Interviewer: The target is a DUF493 domain-containing protein from Verrucomicrobiota: MRELNQDELDQLFPAECHFKVICKDREGMEKDLNQSLEDIGLTGIVFQPRGRSAKGTYITFDLSMVVESHERMRAMDEAIRAVEGVRMLL

The starting antibody Fv, numbered sequentially along each chain, is: VH: EVQLVESGGGLVQPGGSLKLSCAASGFTFSDYDMNWVRQAPGKGLEWVARIESKLKDYDTYYADSVKDRFTISRDDSKNTAYLQMNNLKTEDTAVYYCARLTVGFVGEDDYWGQGTLVTVSS VL: QTVVTQEPSLTVSPGGTVTLTCGSSTGAVGDGNVANWVQQKPGQAPRGLIGSTTNRFSGTPARFSGSLLGGKAALTLSGVQPEDEAEYYCLLASVEEYVFGGGTKLTVL

Co-folded model of the target and the binder:
């Protein structure tokens, strides 16, 4: 996303966004992802497991939702990234 | 201001070893992955190695061309990343850059050092 | 092993628009990876322009934009300036593998 002035940012949101979270395949991973979003006020979020890497070390979760603002997207990024085992956000 | 300063480059014979350092400042070093990227004279960029942040358990990744010869490491108490290069070959001759390269939903700025020259020659 | 492909060279007139592309041998860009764009001028260290496919870094001019086009990452320069003459590298980043493309030499004539 190129850097936008505030008026341009307002026009991008609300928007339906699609994310992929690539993380270690560990017990409690989905629960911890959900907790990270609950901690910033987002409940009822469903992380859809999509598959494991060829080596079986990583699992991908898909997330689709309406995101209300750029500020909200940044908060989600920070929260998910801080969960132990998260490796990449797309 | 984020700064990355590489050191430790020089002239070495084939089969020799060097250890490069990358001194970082202006950010919380332990929160970030660190990368080494090299550029042979007149050639493009080649990613060499990455060491992940503390939260990602300091996992390491290497390009196939350097695997088992190079070791990336870090000392978060000194804000420094390292590249130990063993069994050097003439094709390892390059400018070696330290880089903070980040990815995510909302990317943070990338930062690059100015590089340190490694010459592997008889 | 992943090969990242970029146009070897492109030419654009000042004020023109050009799009650089970045393709992966393993499939569509964005499926398990993101693209970073890096500018390098002769005799200088590389400079990041775009991260995570679309995110312009704080020092990157507004004329640069990143996107996905037809399964490739794309860097579009609108209103190209003479100082944009440089080599542009695409970095495709996945969890285990970072791979640079061969670079595109952009000539501004």
């Amino acid at each position: 996303m190129r850097e936008l002035n505030q008026d341009e940012l307002d026009q991008l949101f609300p928007a339906e966004c699609h994310f992929k979270v690539i993380c270690k395949d560990r017990e409690g991973m989905e629960k911890d992802l959900n907790q990270s979003l609950e901690d910033i006020g987002l409940t009822g979020i469903v992380f859809q497991p999509r598959g494991r890497s060829a080596k079986g070390t990583y699992i991908t979760f898909d997330l689709s939702m309406v995101v209300e603002s750029h500020e909200r997207m940044r908060a989600m990024d920070e929260a998910i990234r801080a969960v132990e085992g998260v490796r990449m956000l797309l | 201001e984020v700064q990355l300063v590489e050191s430790g480059g020089g002239l070495v014979q084939p089969g020799g070893s060097l250890k490069l350092s990358c001194a970082a400042s202006g950010f919380t070093f332990s929160d970030y992955d660190m990368n080494w990227v090299r550029q042979a004279p007149g050639k493009g960029l080649e990613w060499v190695a990455r060491i992940e942040s503390k939260l990602k358990d300091y996992d390491t990744y290497y390009a196939d061309s350097v695997k088992d010869r190079f070791t990336i490491s870090r000392d978060d108490s000194k804000n420094t990343a390292y590249l130990q290069m063993n069994n050097l070959k003439t094709e390892d001759t390059a400018v070696y850059y330290c880089a903070r390269l980040t990815v995510g939903f909302v990317g943070e700025d990338d930062y690059w050092g100015q590089g340190t020259l490694v010459t592997v020659s008889s | 092993q992943t090969v990242v492909t970029q146009e070897p060279s492109l030419t654009v007139s000042p004020g023109g628009t050009v799009t650089l592309t970045c393709g992966s041998s393993t499939g569509a860009v964005g499926d398990g990876n993101v693209a970073n764009w890096v500018q390098q001028k002769p005799g200088q260290a590389p400079r990041g322009l775009i991260g995570s496919t679309t995110n312009r870094f704080s020092g990157t001019p507004a004329r640069f934009s990143g996107s996905l086009l037809g399964g490739k990452a794309a860097l579009t320069l609108s209103g190209v300036q003479p100082e944009d003459e440089a080599e542009y590298y695409c970095l495709l980043a996945s969890v285990e593998e970072y791979v640079f493309g061969g670079g595109t030499k952009l000539t501004v004539l």

All structures and binding outcomes here are predictions, with no experiment behind them.

How does asparagine in place of VH Asp59 affect the bound state?

Designer: It is predicted to be destabilised. This CDR-H2 position loses its negative charge, but neither the start nor the mutant docks reliably, so contacts cannot say why.

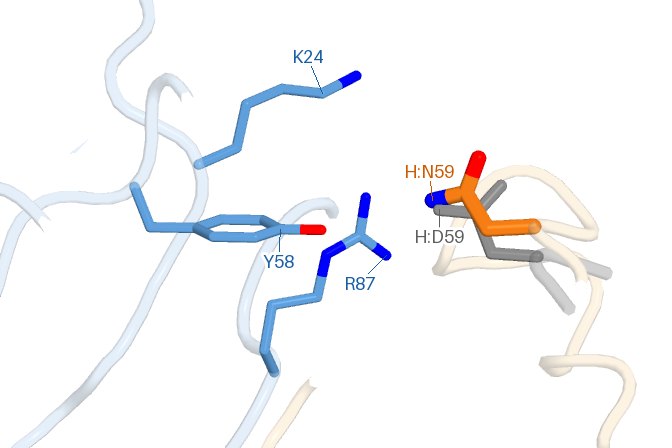
Asparagine in place of VH Asp59 near target Lys24, Tyr58 and Arg87, with the old side chain gray, the new orange and the target blue. These views use one predicted model apiece and draw its polar contacts as dashes; the description keeps to bonds found in a majority of the models.

Interviewer: What's the effect of tryptophans in place of VH Asp59 and Gly104, with valine in place of VL Asn55?

Designer: Negative, by prediction. CDR-H2 and CDR-H3 gain large rings and CDR-L2 loses a polar group, yet no dependable binding mode emerges.

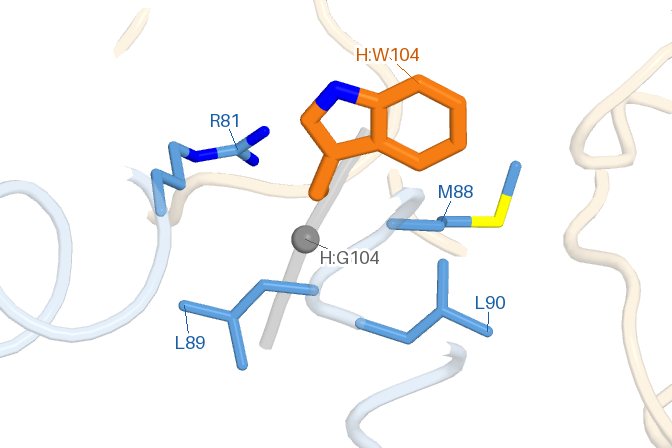
Tryptophan in place of VH Gly104 near target Arg81, Met88, Leu89 and Leu90, the old binder overlaid on the new pose.

Interviewer: What is the expected outcome of tyrosine in place of VH Gly104 alone?

Designer: Probably diminished binding. A ring may crowd CDR-H3 or restrict a bend that glycine allows, though the placement remains uncertain.

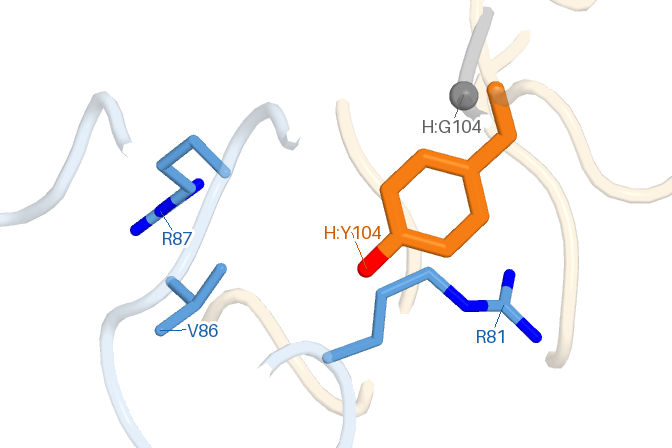
Tyrosine in place of VH Gly104 near target Arg81, Val86 and Arg87, the old binder overlaid on the new pose.

Interviewer: Do prolines in place of VH Glu52 and VL Asn55, with aspartate in place of VL Ser94, help or harm?

Designer: Neither, really, in the prediction. Constraining CDR-H2 and CDR-L2 while adding charge to CDR-L3 leaves the docking unresolved, and the start is kept.

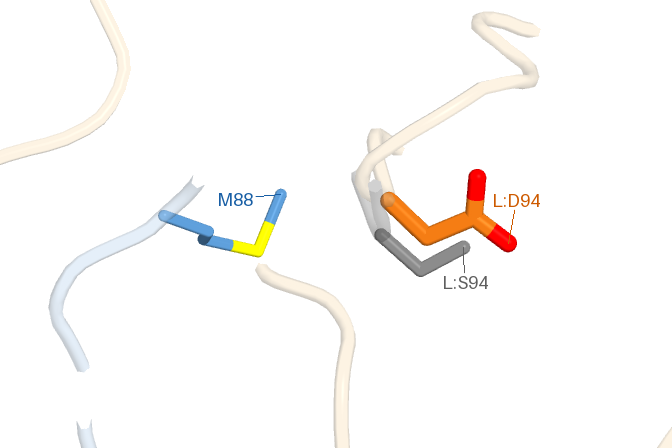
Aspartate in place of VL Ser94 near target Met88.

Interviewer: What happens to the bound state with glutamate in place of VH Asp59, lysine in place of VH Phe105 and leucine in place of VL Asn33?

Designer: It is modelled as less stable. Losing the CDR-H3 ring may remove a hydrophobic anchor, but three substitutions and no trustworthy pose leave that open.

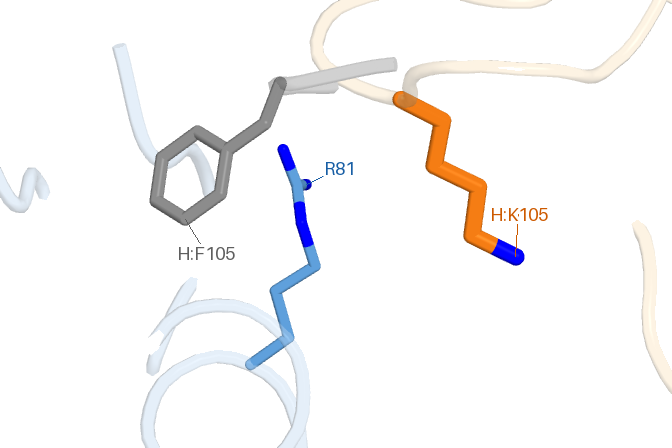
Lysine in place of VH Phe105 near target Arg81, the old binder overlaid on the new pose.

Interviewer: What's the effect of glycine, isoleucine and alanine in place of VH Asp59, Val103 and Gly104, respectively?

Designer: Negative, as computed. CDR-H2 loses an acid and CDR-H3 gains a little hydrophobic bulk, with no reliable contacts to interpret.

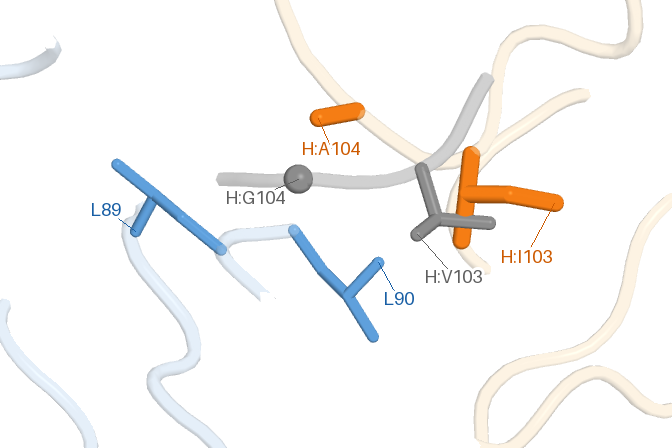
Isoleucine and alanine in place of VH Val103 and Gly104 near target Leu89 and Leu90, the old binder overlaid on the new pose.

Interviewer: What do you expect from valine and alanine in place of VH Gly104 and Val106, with methionine in place of VL Asn33?

Designer: Probably weaker binding. Moving the branched side chain along CDR-H3 while making CDR-L1 less polar yields no settled pose. The start remains the best design so far.

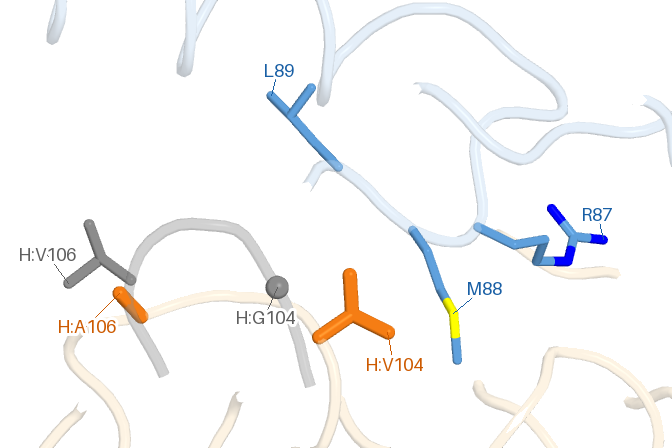
Valine and alanine in place of VH Gly104 and Val106 near target Arg87, Met88 and Leu89, the old binder overlaid on the new pose.

Interviewer: Tell me plainly whether phenylalanine and serine in place of VH Thr102 and Gly104 help or harm.

Designer: They help predicted binding, and both carry forward. A credible pose appears, with VH Phe102 against target Arg81 and VH Ser104 grazing target Asp77 and Leu89. Aromatic rings suit arginine's flat, charged end, so phenylalanine may anchor CDR-H3, though neither substitution is tested alone.

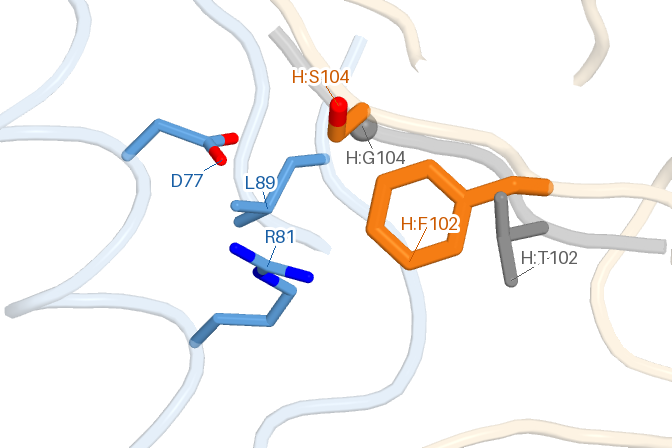
Phenylalanine and serine in place of VH Thr102 and Gly104 near target Asp77, Arg81 and Leu89.

Interviewer: How does glutamine in place of VH Val106 affect the bound state?

Designer: It is predicted to be destabilised. Valine rests against Met73, Arg74 and Asp77 on a target helix, and with glutamine the pose becomes uncertain again. That surface seems to prefer a compact, nonpolar partner.

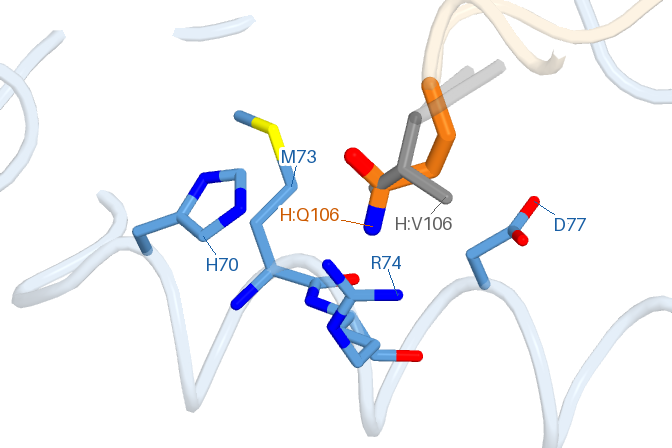
Glutamine in place of VH Val106 near target His70, Met73, Arg74 and Asp77.

Interviewer: What's the effect of aspartate in place of VL Gly32?

Designer: Positive, by prediction, so it stays. Either CDR-L1 residue only brushes target Ile22, Met88 and Leu90. The benefit may be indirect, as target Tyr58 switches its hydrogen bond from VH Tyr61 to VL Glu96.

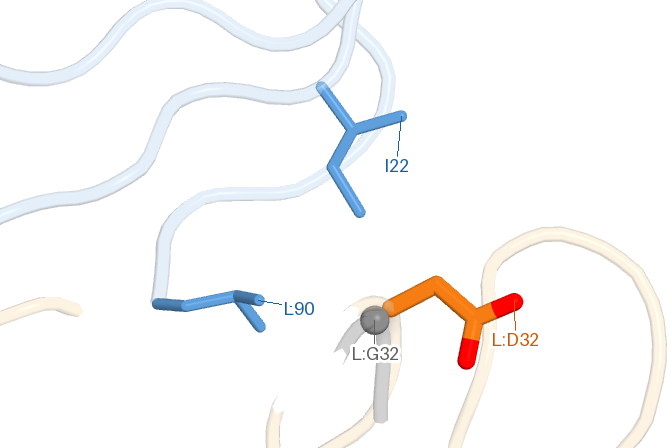
Aspartate in place of VL Gly32 near target Ile22 and Leu90.

Interviewer: What is the expected outcome of aspartate and tyrosine in place of VH Lys56 and Ser104?

Designer: Probably diminished binding. VH Asp56 forms a salt bridge with target Arg87, and VH Tyr104 lies against target Arg87 and Met88, where the old residues made only light contacts. But the pose shifts, and VH Phe102, Val103 and Phe105 lose their packing against target Arg81, Met88 and Phe19, respectively. Those losses plausibly outweigh the gains.

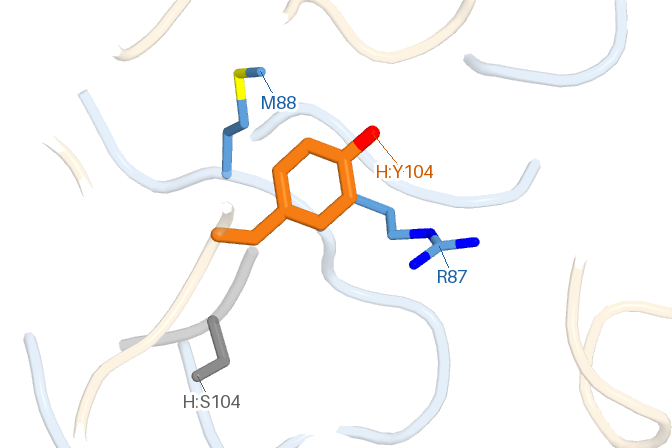
Tyrosine in place of VH Ser104 near target Arg87 and Met88, the old binder overlaid on the new pose.

Interviewer: Do glycine and phenylalanine in place of VL Asp32 and Val34 help or harm?

Designer: Neither, really, as modelled, so they are not kept. The ring reaches target Met88 as well as Leu90, but VL Val95 loses its packing with target Ile22, and VL Glu96 its hydrogen bond to target Tyr58. The changes may cancel.

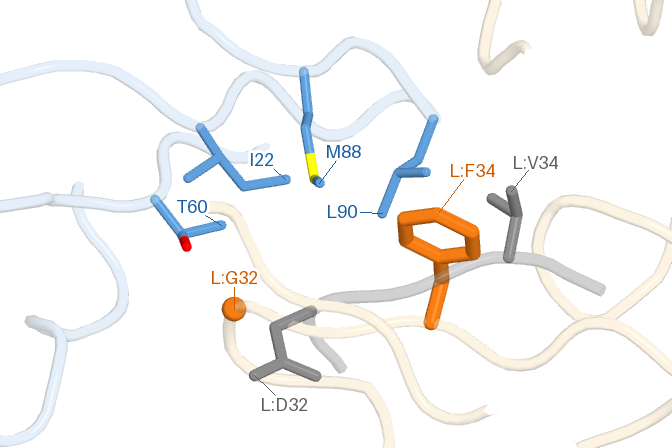
Glycine and phenylalanine in place of VL Asp32 and Val34 near target Ile22, Thr60, Met88 and Leu90.

Interviewer: How does the bound state respond to aspartate and proline in place of VH Val106 and Glu108, with threonine in place of VL Ser94?

Designer: It is greatly destabilised in the prediction, with no reliable pose left. VH Val106 sits against target Met73 and Arg74, while the other two make little or no contact. Putting a charge there is a likely cause, though proline could also distort CDR-H3.

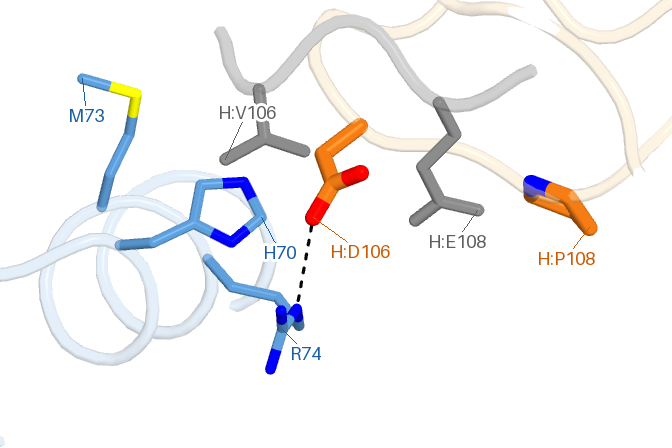
Aspartate and proline in place of VH Val106 and Glu108 near target His70, Met73 and Arg74.

Interviewer: What's the effect of isoleucine in place of VH Leu101?

Designer: Positive, as computed, making this mutant the best design so far. Neither residue steadily touches the target, but VH Val103 gains a backbone hydrogen bond to target Arg81. Branching closer to the backbone may help shape CDR-H3.

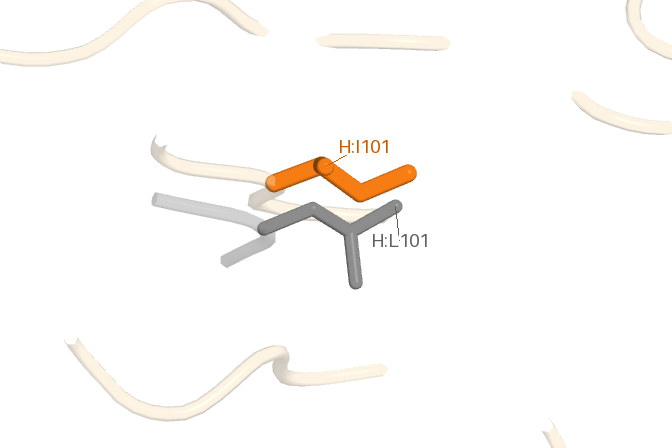
Isoleucine in place of VH Leu101, with no target residue close enough to draw.

Interviewer: What do you expect from aspartate and serine in place of VH Glu52 and Leu55, with proline in place of VL Val34?

Designer: Much weaker predicted binding. VH Asp57 gains a salt bridge to target Arg87 but approaches the like-charged target Glu84. Perhaps more importantly, VH Phe105 loses its backbone hydrogen bond to target Asp77 and its packing with Ile80.

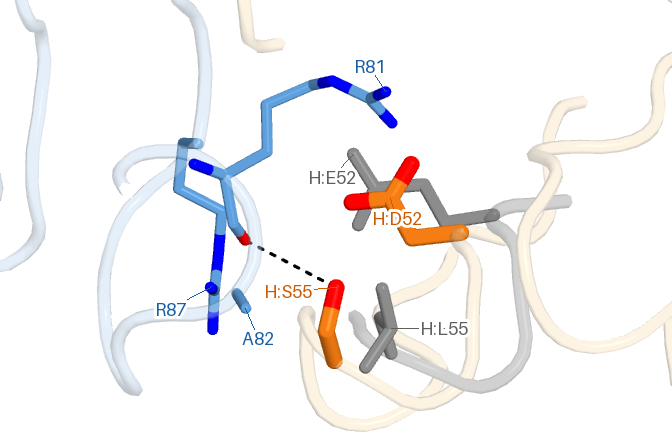
Aspartate and serine in place of VH Glu52 and Leu55 near target Arg81, Ala82 and Arg87.

Interviewer: Does proline in place of VL Val34 help or harm by itself?

Designer: It harms predicted binding severely. Proline presses on target Leu90, which valine only skims, yet VH Phe105 loses the same two contacts, despite new hydrogen bonds from CDR-H3. A rigid residue in CDR-L1 may displace that loop.

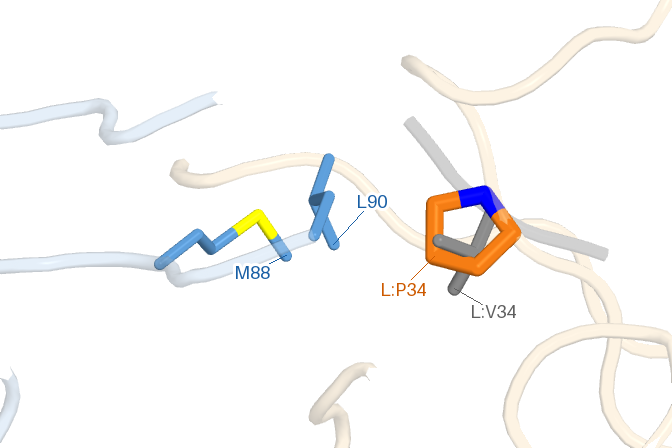
Proline in place of VL Val34 near target Met88 and Leu90.

Interviewer: How do aspartate and serine in place of VH Glu52 and Leu55, with alanine in place of VL Val34, affect the bound state?

Designer: It is predicted to be stabilised, and all three stay. They touch the target only lightly, but VH Asp57 and Asp59 gain salt bridges to target Arg87 and Lys24, and VH Phe105 reaches target Val21, although some packing against target Met88 goes. The same VH pair fares badly alongside proline, so alanine suits VL position 34 far better. Which substitution brings the gain is unresolved.

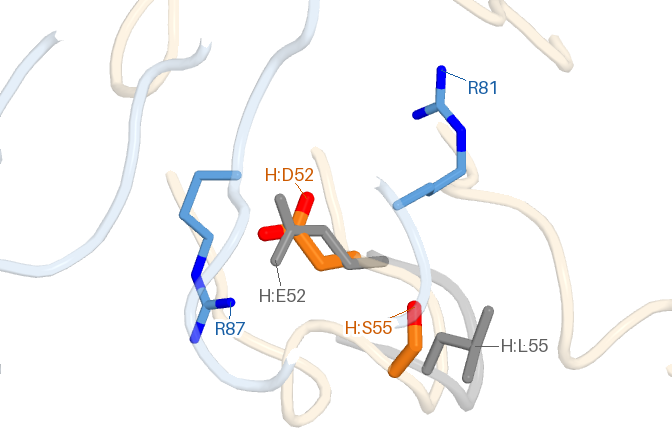
Aspartate and serine in place of VH Glu52 and Leu55 near target Arg81 and Arg87.

Interviewer: Which design is best overall?

Designer: That mutant, predicted to bind far better than the start. It carries VH Asp52, Ser55, Ile101, Phe102 and Ser104, with VL Asp32 and Ala34: VH: EVQLVESGGGLVQPGGSLKLSCAASGFTFSDYDMNWVRQAPGKGLEWVARIDSKSKDYDTYYADSVKDRFTISRDDSKNTAYLQMNNLKTEDTAVYYCARIFVSFVGEDDYWGQGTLVTVSS VL: QTVVTQEPSLTVSPGGTVTLTCGSSTGAVGDDNAANWVQQKPGQAPRGLIGSTTNRFSGTPARFSGSLLGGKAALTLSGVQPEDEAEYYCLLASVEEYVFGGGTKLTVL

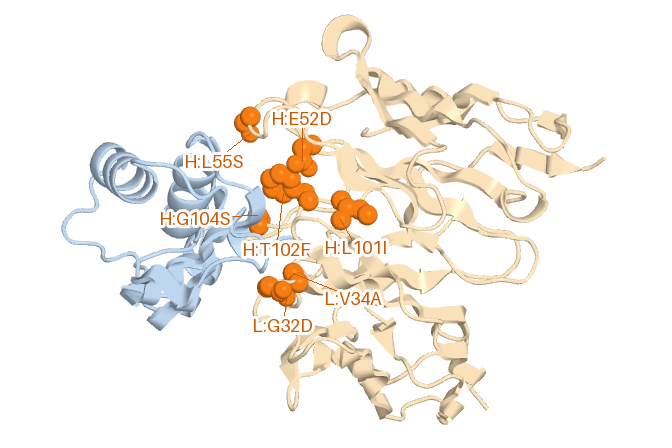
The final complex, target pale blue and binder pale orange, with side chains that differ from the start as orange spheres.

Interviewer: What does this target want from a binder?

Designer: The predictions favor a hydrophobic CDR-H3. At its centre, aromatic VH Phe105 lies between the target's helix and strands, against Phe19, Val21, Met73, Asp77, Ile80, Leu89 and Leu90. Compact VH Val106 covers target His70, Met73 and Arg74, while target Arg81 takes the ring of VH Phe102 and a backbone hydrogen bond with VH Val103.

Around that core, they favor acids at VH 57 and 59 facing target Arg87 and Lys24, nonpolar VL Val95 against target Ile22, Tyr58 and Arg87, and VL Glu96 hydrogen-bonded to that tyrosine. VH Ile101 and VL Asp32 appear to help indirectly.

They disfavor polar or charged replacements for VH Val106, large rings at VH 104, neutralising VH Asp59, and proline at VL 34. New salt bridges do not seem to repay disturbing the packing of VH Phe105.